The target is 4-carboxymuconolactone decarboxylase from Pseudomonadota, or possibly one domain of it.

Target sequence: MSDKVNPVDQAIADALRVYDVVPQFSRLRQDVLMGDVWQQPELSPRVRSMVTCTVLAVLGKIEDLGAHLRKAEENGVTVEELRGMIVQIAFYAGWPTGLGFARAALPFLEKDAAQN

Starting binder, a 76-residue minibinder: NLFSEFLEAASKSIEAGREAYKEARKFLKKRAERTGDTYIIELVDKFKERIDKVKTKEEIKEAAEDFLLSMAALLI

Predicted starting complex, target first:
Amino acid sequence: MSDKVNPVDQAIADALRVYDVVPQFSRLRQDVLMGDVWQQPELSPRVRSMVTCTVLAVLGKIEDLGAHLRKAEENGVTVEELRGMIVQIAFYAGWPTGLGFARAALPFLEKDAAQN
Amino acid sequence: NLFSEFLEAASKSIEAGREAYKEARKFLKKRAERTGDTYIIELVDKFKERIDKVKTKEEIKEAAEDFLLSMAALLI
């Protein structure tokens, strides 16, 4: 349990340190990213999460991807949609990229398979 | 750090997890009030309600993991 240190805890702590010393970066995240971009009606939060997860996968930001897959689930992205995204990403961004996305999504995909 | 401490405490017991969360929430709320970050405030209050209702060791552990992922999604 304690030996399963999740690198996301360090990423959160470091992000807070960055925001302390670069406060404009924090204000833009709060007011613009969260308060404006995520609030616009052109794309639902579900669709915005699908875009965000795809970008993170393509950039190889796998630790950030895990957090955003959790948010995507909360925003209504389905496991069937995740399966489709894996395949789409693999053919447009490369097989290893699609597999990296799939590995990050395994907790969601396997939980669904066990229930069905 | 406070996040790794919360994860560790939640793996030990409901009571330890709640105490560690109380300290993390206090730290985060004080900061968020100073910076005006209502998204952090909303998140920590949401998870306070969830953690107050936890009845099993598995539930507190899951809540801690979900909290860290939700915080990461706000900060990244």

The structures and outcomes described here were all computed; every change in binding is a prediction, not a measurement.

The first candidate carried R31D, on the binder's helix 2. Computed binding stayed about level, and the parent was kept. In the parent, R31 hydrogen-bonded to the backbone of the target's L16, rested against that residue and formed a salt bridge with the target's D20. D31 only grazed L16. Reversing the charge beside an acidic residue would be expected to cost something, so the contacts do not explain why so little changed; small shifts around the binder's N1, F3 and S4 may have compensated.

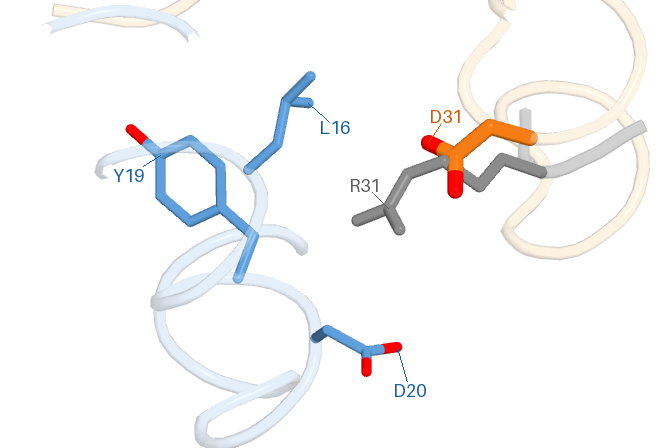
Close-up of R31D, with the old side chain in gray, the new one in orange and the target's L16, Y19 and D20 in blue. In every panel, a dashed line is a polar contact in that particular model; some don't hold up in repeat predictions, and the text doesn't count them.

The next candidate combined F3Y on helix 1, D37S in a loop and S70K on helix 4. Computed binding fell sharply, so the parent stayed. There, F3 lay against the target's D9, I12, A13 and L16, while D37 paired with the target's R29 and touched its Q30; S70 made only slight contact with the target's E74. The model gave no reliable placement for the new side chains, so neither the contacts nor the blame could be assigned.

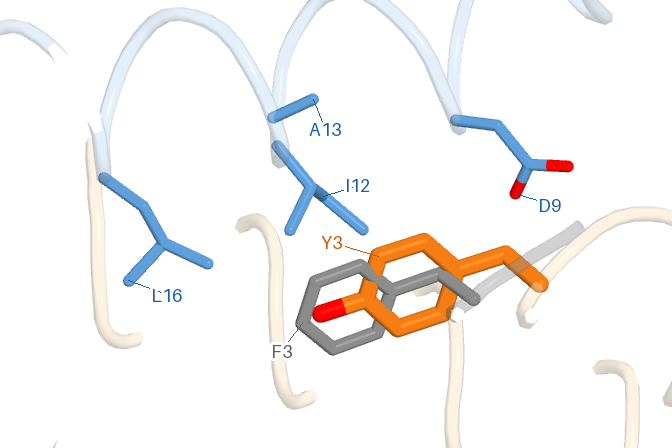
Close-up of F3Y with the target's D9, I12, A13 and L16.

R34K on helix 2 was then joined by Y39M and I40D on helix 3. Computed binding went down, and the candidate was dropped. Y39 had hydrogen-bonded to the backbone of the target's M34 and packed against it; M39 rested on the target's Q30 instead. K34 lost a marginal contact with the target's D20, and position 40 had no steady contact before or after. Losing the tyrosine's hydroxyl may have contributed, although the three mutations were not separated.

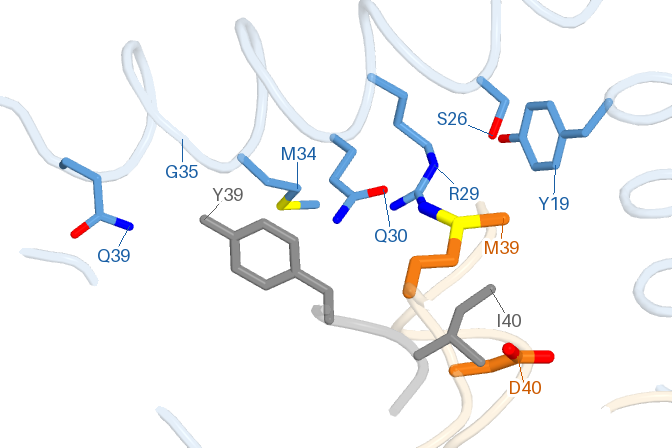
Close-up of Y39M and I40D, with target residues including R29, Q30 and M34.

Y39M returned in another candidate, now with E62I and L74I on helix 4. This time computed binding hardly moved, and the parent was retained. M39 still touched the target's M34 but made no hydrogen bond to it. I62 gave up a faint contact with the target's K111, while position 74 kept its backbone hydrogen bond to the target's R29. That bond does not depend on the side chain, which may be why isoleucine was tolerated there.

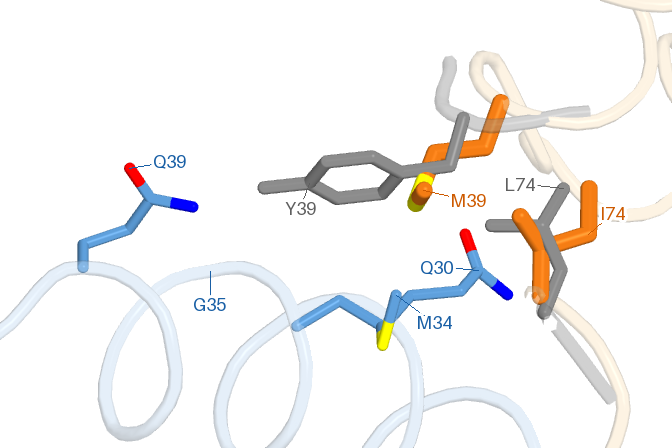
Close-up of Y39M and L74I, with the target's Q30, M34, G35 and Q39.

With K46E on helix 3 and L69K and L74F on helix 4, computed binding went down, leaving the parent in place. L69 had lain against the target's A67 and R70; K69 kept only R70, where its positive charge was probably unwelcome. E46 lost a slight contact with the target's E74, and F74 kept the backbone bond to R29. Y39, though unchanged, lost its contacts with the target's M34, so L69K cannot be held solely responsible.

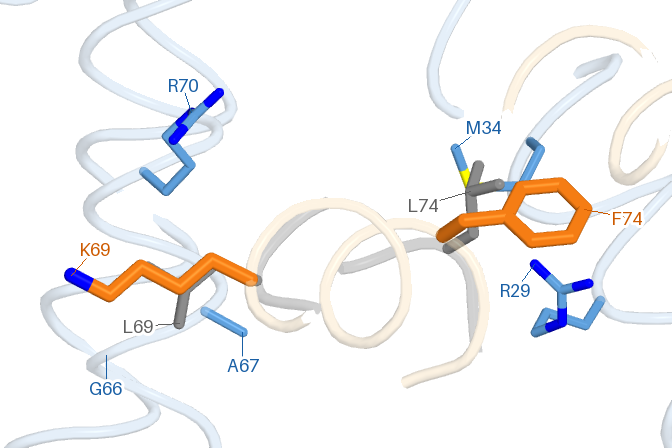
Close-up of L69K and L74F, with the target's R29, M34, G66, A67 and R70.

E62D was tested alone on helix 4, and computed binding was about unchanged; the parent remained. E62 had only brushed the target's K111, and the shorter D62 made no steady contact. The binder's D66 also stopped packing against the target's R70. Such a weak starting contact probably left little to lose.

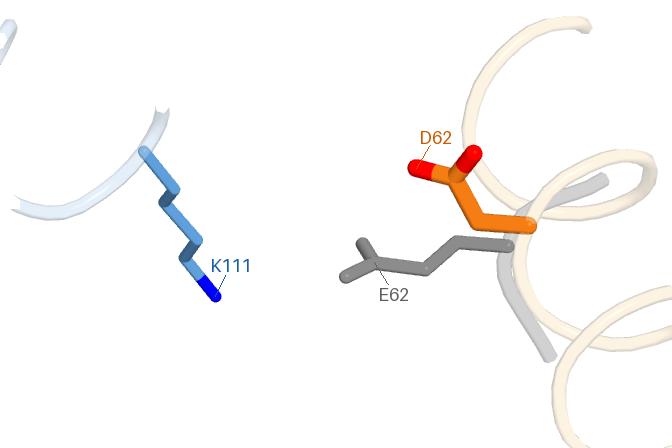
Close-up of E62D with the target's K111.

R31Y on helix 2 came next, together with S70Q and A73E on helix 4. Computed binding again held roughly steady, and the parent was not replaced. Y31 still packed against the target's L16 and also touched D20, but it lost R31's hydrogen bond and salt bridge. E73 gained a salt bridge with the target's R70 while sitting close to the like-charged E74, and Q70 merely grazed R70. These gains and losses may have offset one another.

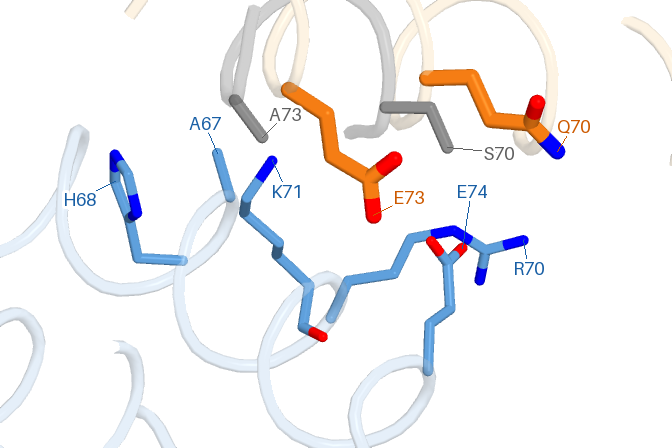
Close-up of A73E and S70Q, with the target's A67, H68, R70, K71 and E74.

In the T35H candidate, a single mutation on helix 2, computed binding was much the same as the parent's, which was carried on. T35 had used its backbone to hydrogen-bond to the target's Q30. H35 lost that bond but formed another with the target's D20, plausibly an even exchange.

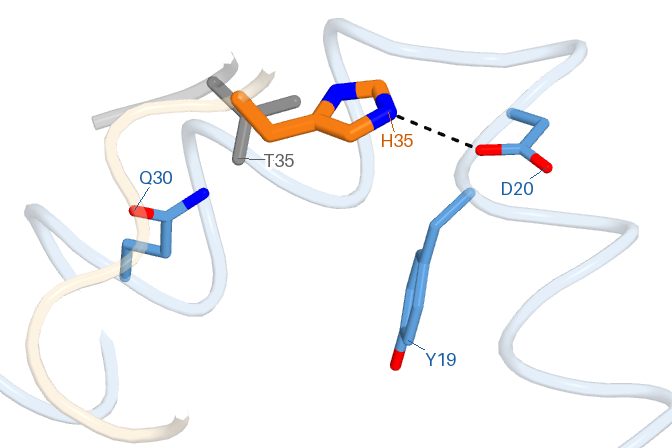
Close-up of T35H with the target's Y19, D20 and Q30.

I76T changed the loop at the binder's C-terminal end. Computed binding went up, and this candidate became the parent. I76 had rested on the target's D64, whereas T76 hydrogen-bonded to the target's H68. As the only mutation, it can be credited with the gain; a polar side chain probably suited this polar corner better. L74 also came to pack on the target's M34.

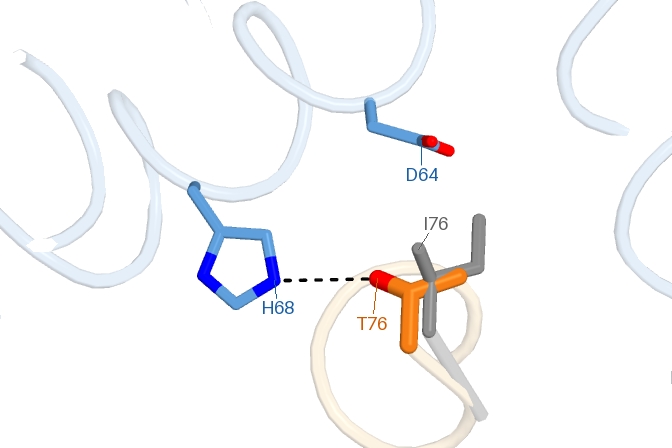
Close-up of I76T with the target's D64 and H68.

Against this new parent, F3W on helix 1, L28D on helix 2 and A72P on helix 4 were tried together. Computed binding dropped steeply, and the parent stood. F3 and A72 had both packed on the target's I12, while L28 had slight contact with L16. No trustworthy placement was obtained for the variant, so its contacts explain nothing directly. Proline's tendency to disrupt helices is one possible cause.

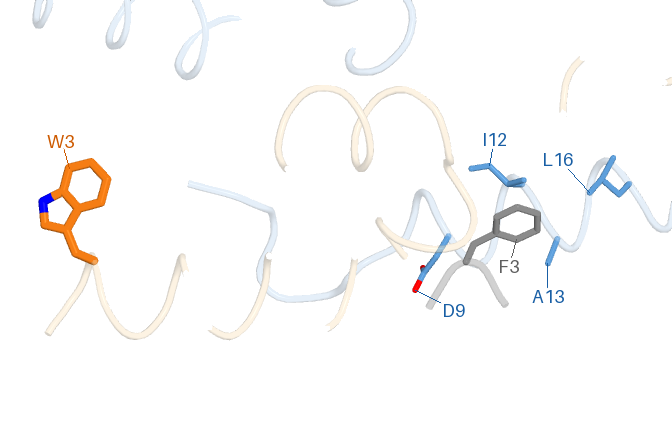
Close-up of F3W, laid onto the earlier design's pose, with the target's D9, I12, A13 and L16.

F3E was then combined with I40V on helix 3 and L74H on helix 4. Computed binding was far lower, and the parent was kept. Once more the model offered no dependable pose. Placing a negative charge where F3 had met the target's D9 and its nonpolar neighbors would be expected to hurt, but the other two mutations could also have played a part.

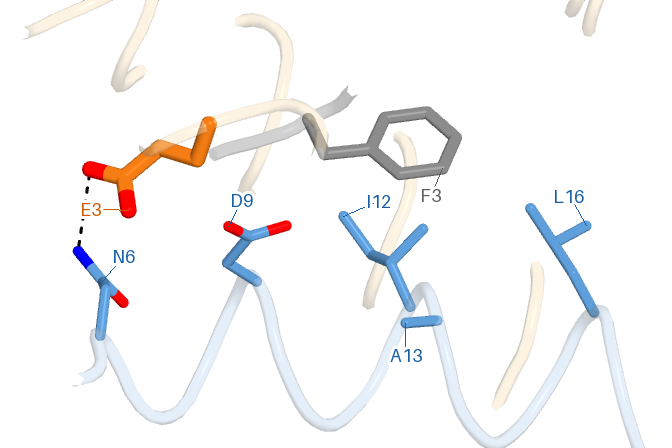
Close-up of F3E with the target's N6, D9, I12, A13 and L16.

The following candidate had R31E on helix 2, with D66N and L69E on helix 4. Computed binding went down, and the parent was unchanged. E31 sat near the like-charged D20 of the target in place of R31's salt bridge. N66 still touched the target's R70 but lost the charge pairing, and E69 gave up contacts with V8 and A67 while keeping R70. The lost charge pairs offer a likely explanation, shared among the mutations.

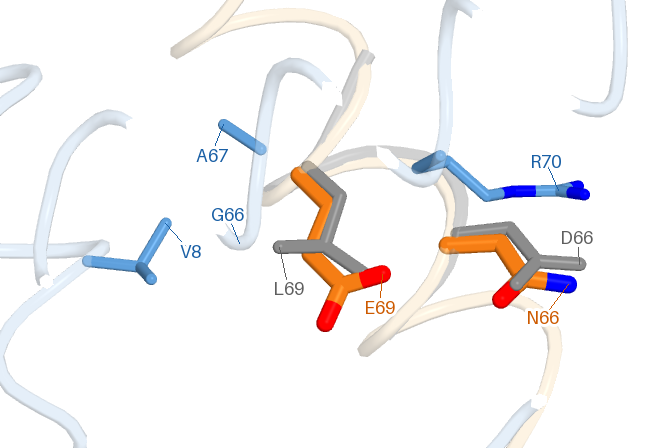
Close-up of L69E and D66N, with the target's V8, G66, A67 and R70.

S4T, a single mutation on helix 1, left computed binding about where it was, and the parent continued. Both S4 and T4 hydrogen-bonded to the target's D9. The preserved hydroxyl probably accounts for the small effect.

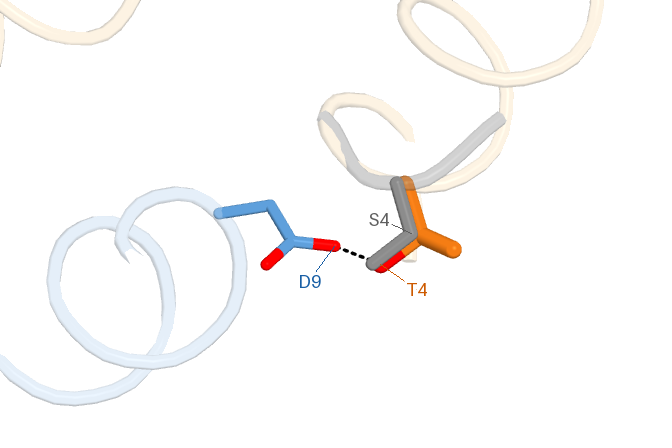
Close-up of S4T with the target's D9.

K46N on helix 3 was paired with L68I and S70E on helix 4. There was no clear change in computed binding, so the parent stayed. I68 kept the target's I12 and exchanged D9 for V8. E70 formed a salt bridge with the target's R70 but also lay near its acidic E74, a mixed setting that may have canceled the benefit. N46 lost only a faint contact with E74.

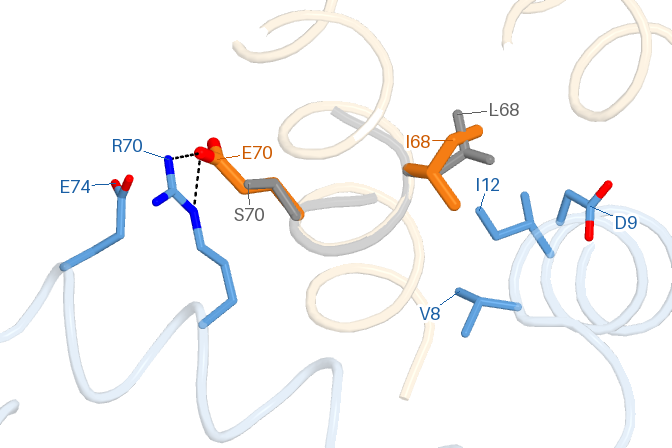
Close-up of L68I and S70E, with the target's V8, D9, I12, R70 and E74.

T35K, alone on helix 2, also gave computed binding close to the parent's, and the parent was retained. K35 kept the backbone hydrogen bond to the target's Q30 and added a salt bridge with D20. Because R31 already paired with D20, a second positive charge may have added little.

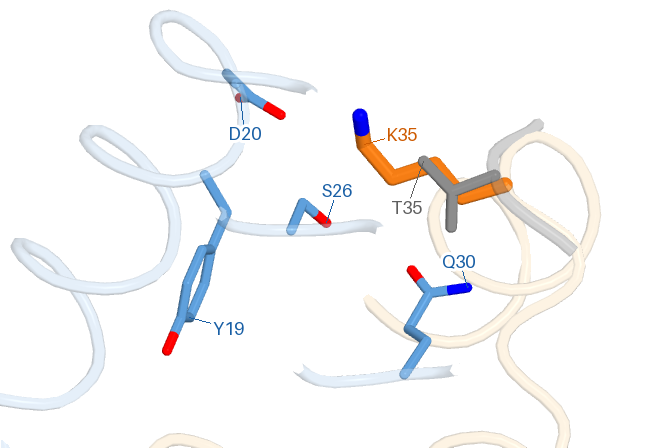
Close-up of T35K with the target's Y19, D20, S26 and Q30.

T35K reappeared beside R31Y on helix 2 and L74N on helix 4. Computed binding went up, and this candidate became the parent. Y31 kept the hydrogen bond to the backbone of the target's L16, while K35 took over the salt bridge with D20 and gained contact with Y19. N74 retained its backbone bond to the target's R29 and added one from its side chain, though it lost contact with M34. Sharing the roles between Y31 and K35 may have helped, but the gain belongs to the set.

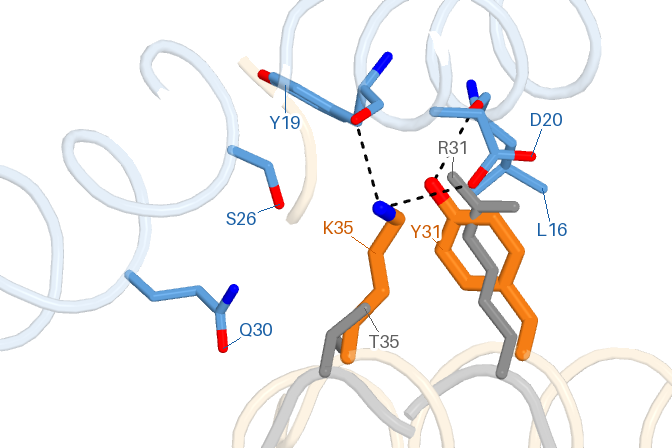
Close-up of R31Y and T35K, with the target's L16, Y19, D20, S26 and Q30.

Next came L7K on helix 1, with L68N and A72L on helix 4. Computed binding rose again, and all three mutations were carried forward. L7 had no steady contact in this parent; K7 formed a salt bridge with the target's D9. N68 hydrogen-bonded to D9 and still touched I12. L72 reached V8, A11, I12, E63 and A67, where A72 had met only I12. Added charge pairing and greater nonpolar contact both fit the rise, but their shares are unknown.

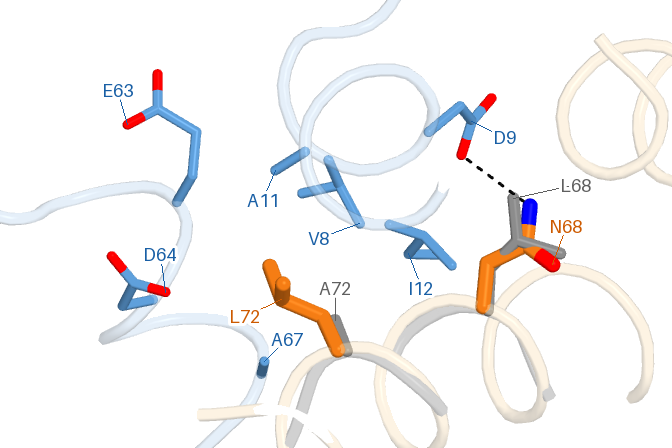
Close-up of A72L and L68N, with the target's V8, D9, A11, I12, E63, D64 and A67.

D37Y replaced the loop acid. Computed binding fell sharply, and the parent was kept. D37 had paired with the target's R29 and contacted Q30 through both packing and a backbone hydrogen bond. Y37 instead hydrogen-bonded to D20, while the binder's R34 lost its salt bridge there. Tyrosine's inability to replace the negative charge facing R29 is a likely cause.

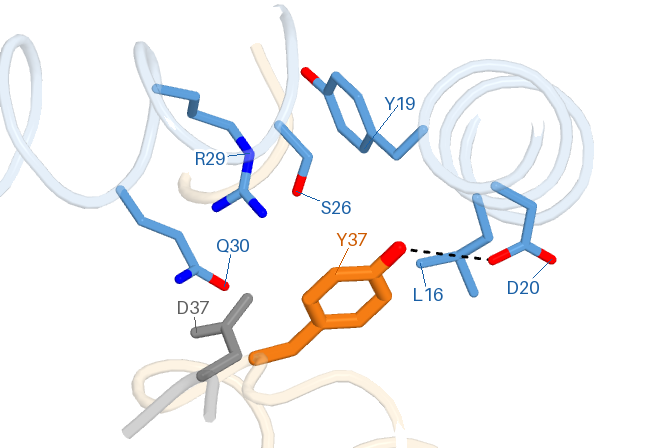
Close-up of D37Y with the target's L16, Y19, D20, S26, R29 and Q30.

K35T restored the starting residue on helix 2. Computed binding went down, and the parent kept K35. The lysine's salt bridge with the target's D20 and its hydrogen bond to the backbone of Y19 disappeared, leaving T35 with slight contacts to D20 and Q30. With Y31 in place of R31, K35's positive charge probably mattered more than it had in the earlier single test.

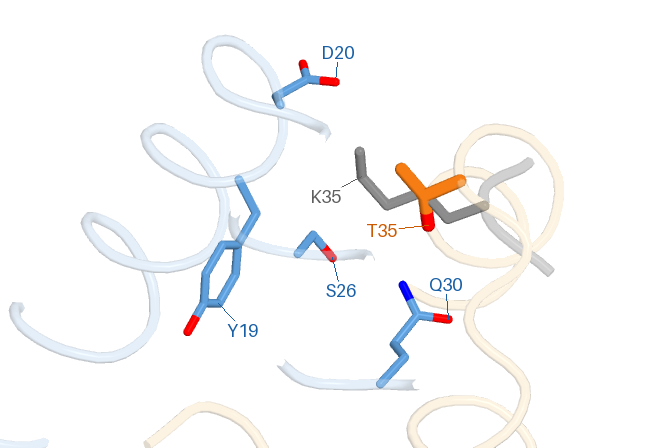
Close-up of K35T with the target's Y19, D20, S26 and Q30.

The best design was therefore the parent that still carried K35. It differed from the start by L7K, R31Y, T35K, L68N, A72L, L74N and I76T, and its computed binding was far above the start's.

Final binder: NLFSEFKEAASKSIEAGREAYKEARKFLKKYAERKGDTYIIELVDKFKERIDKVKTKEEIKEAAEDFNLSMLANLT

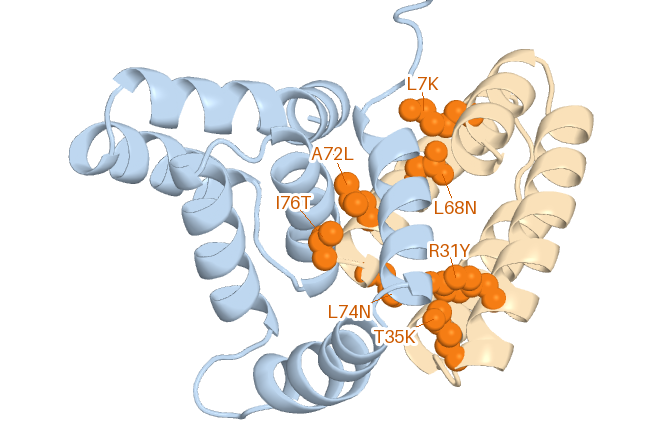
The whole final complex, with the target in pale blue, the binder in pale orange and the side chains that differ from the start as orange spheres.

Taken together, the predictions favored a binder that matched the target's charges around a nonpolar center. Near the target's D9 and I12, they favored phenylalanine at position 3, lysine at 7, asparagine at 68 and leucine at 72. Tyrosine, tryptophan and glutamate at position 3 all appeared in candidates that fell sharply, but always with other mutations, so keeping F3 is a cautious choice rather than an isolated result. The same doubt applies to avoiding proline at 72.

Around the target's D20, the favored arrangement was Y31 with K35. The lysine was clearly supported once Y31 was present, but made little difference beside R31. Position 37 called for an acid facing the target's R29; D37Y alone was strongly unfavorable. At 74, asparagine belonged to a successful set, and threonine at 76 was favored on its own.

Against the target's A67 and R70, L69 and D66 were best left alone: charged replacements at 69 and the loss of charge at 66 occurred only in weaker candidates, though never alone. Y39 was less certain, since methionine accompanied both a fall and no change. Positions 4 and 62 tolerated the conservative swaps S4T and E62D, making them poor places to expect large gains from similar changes.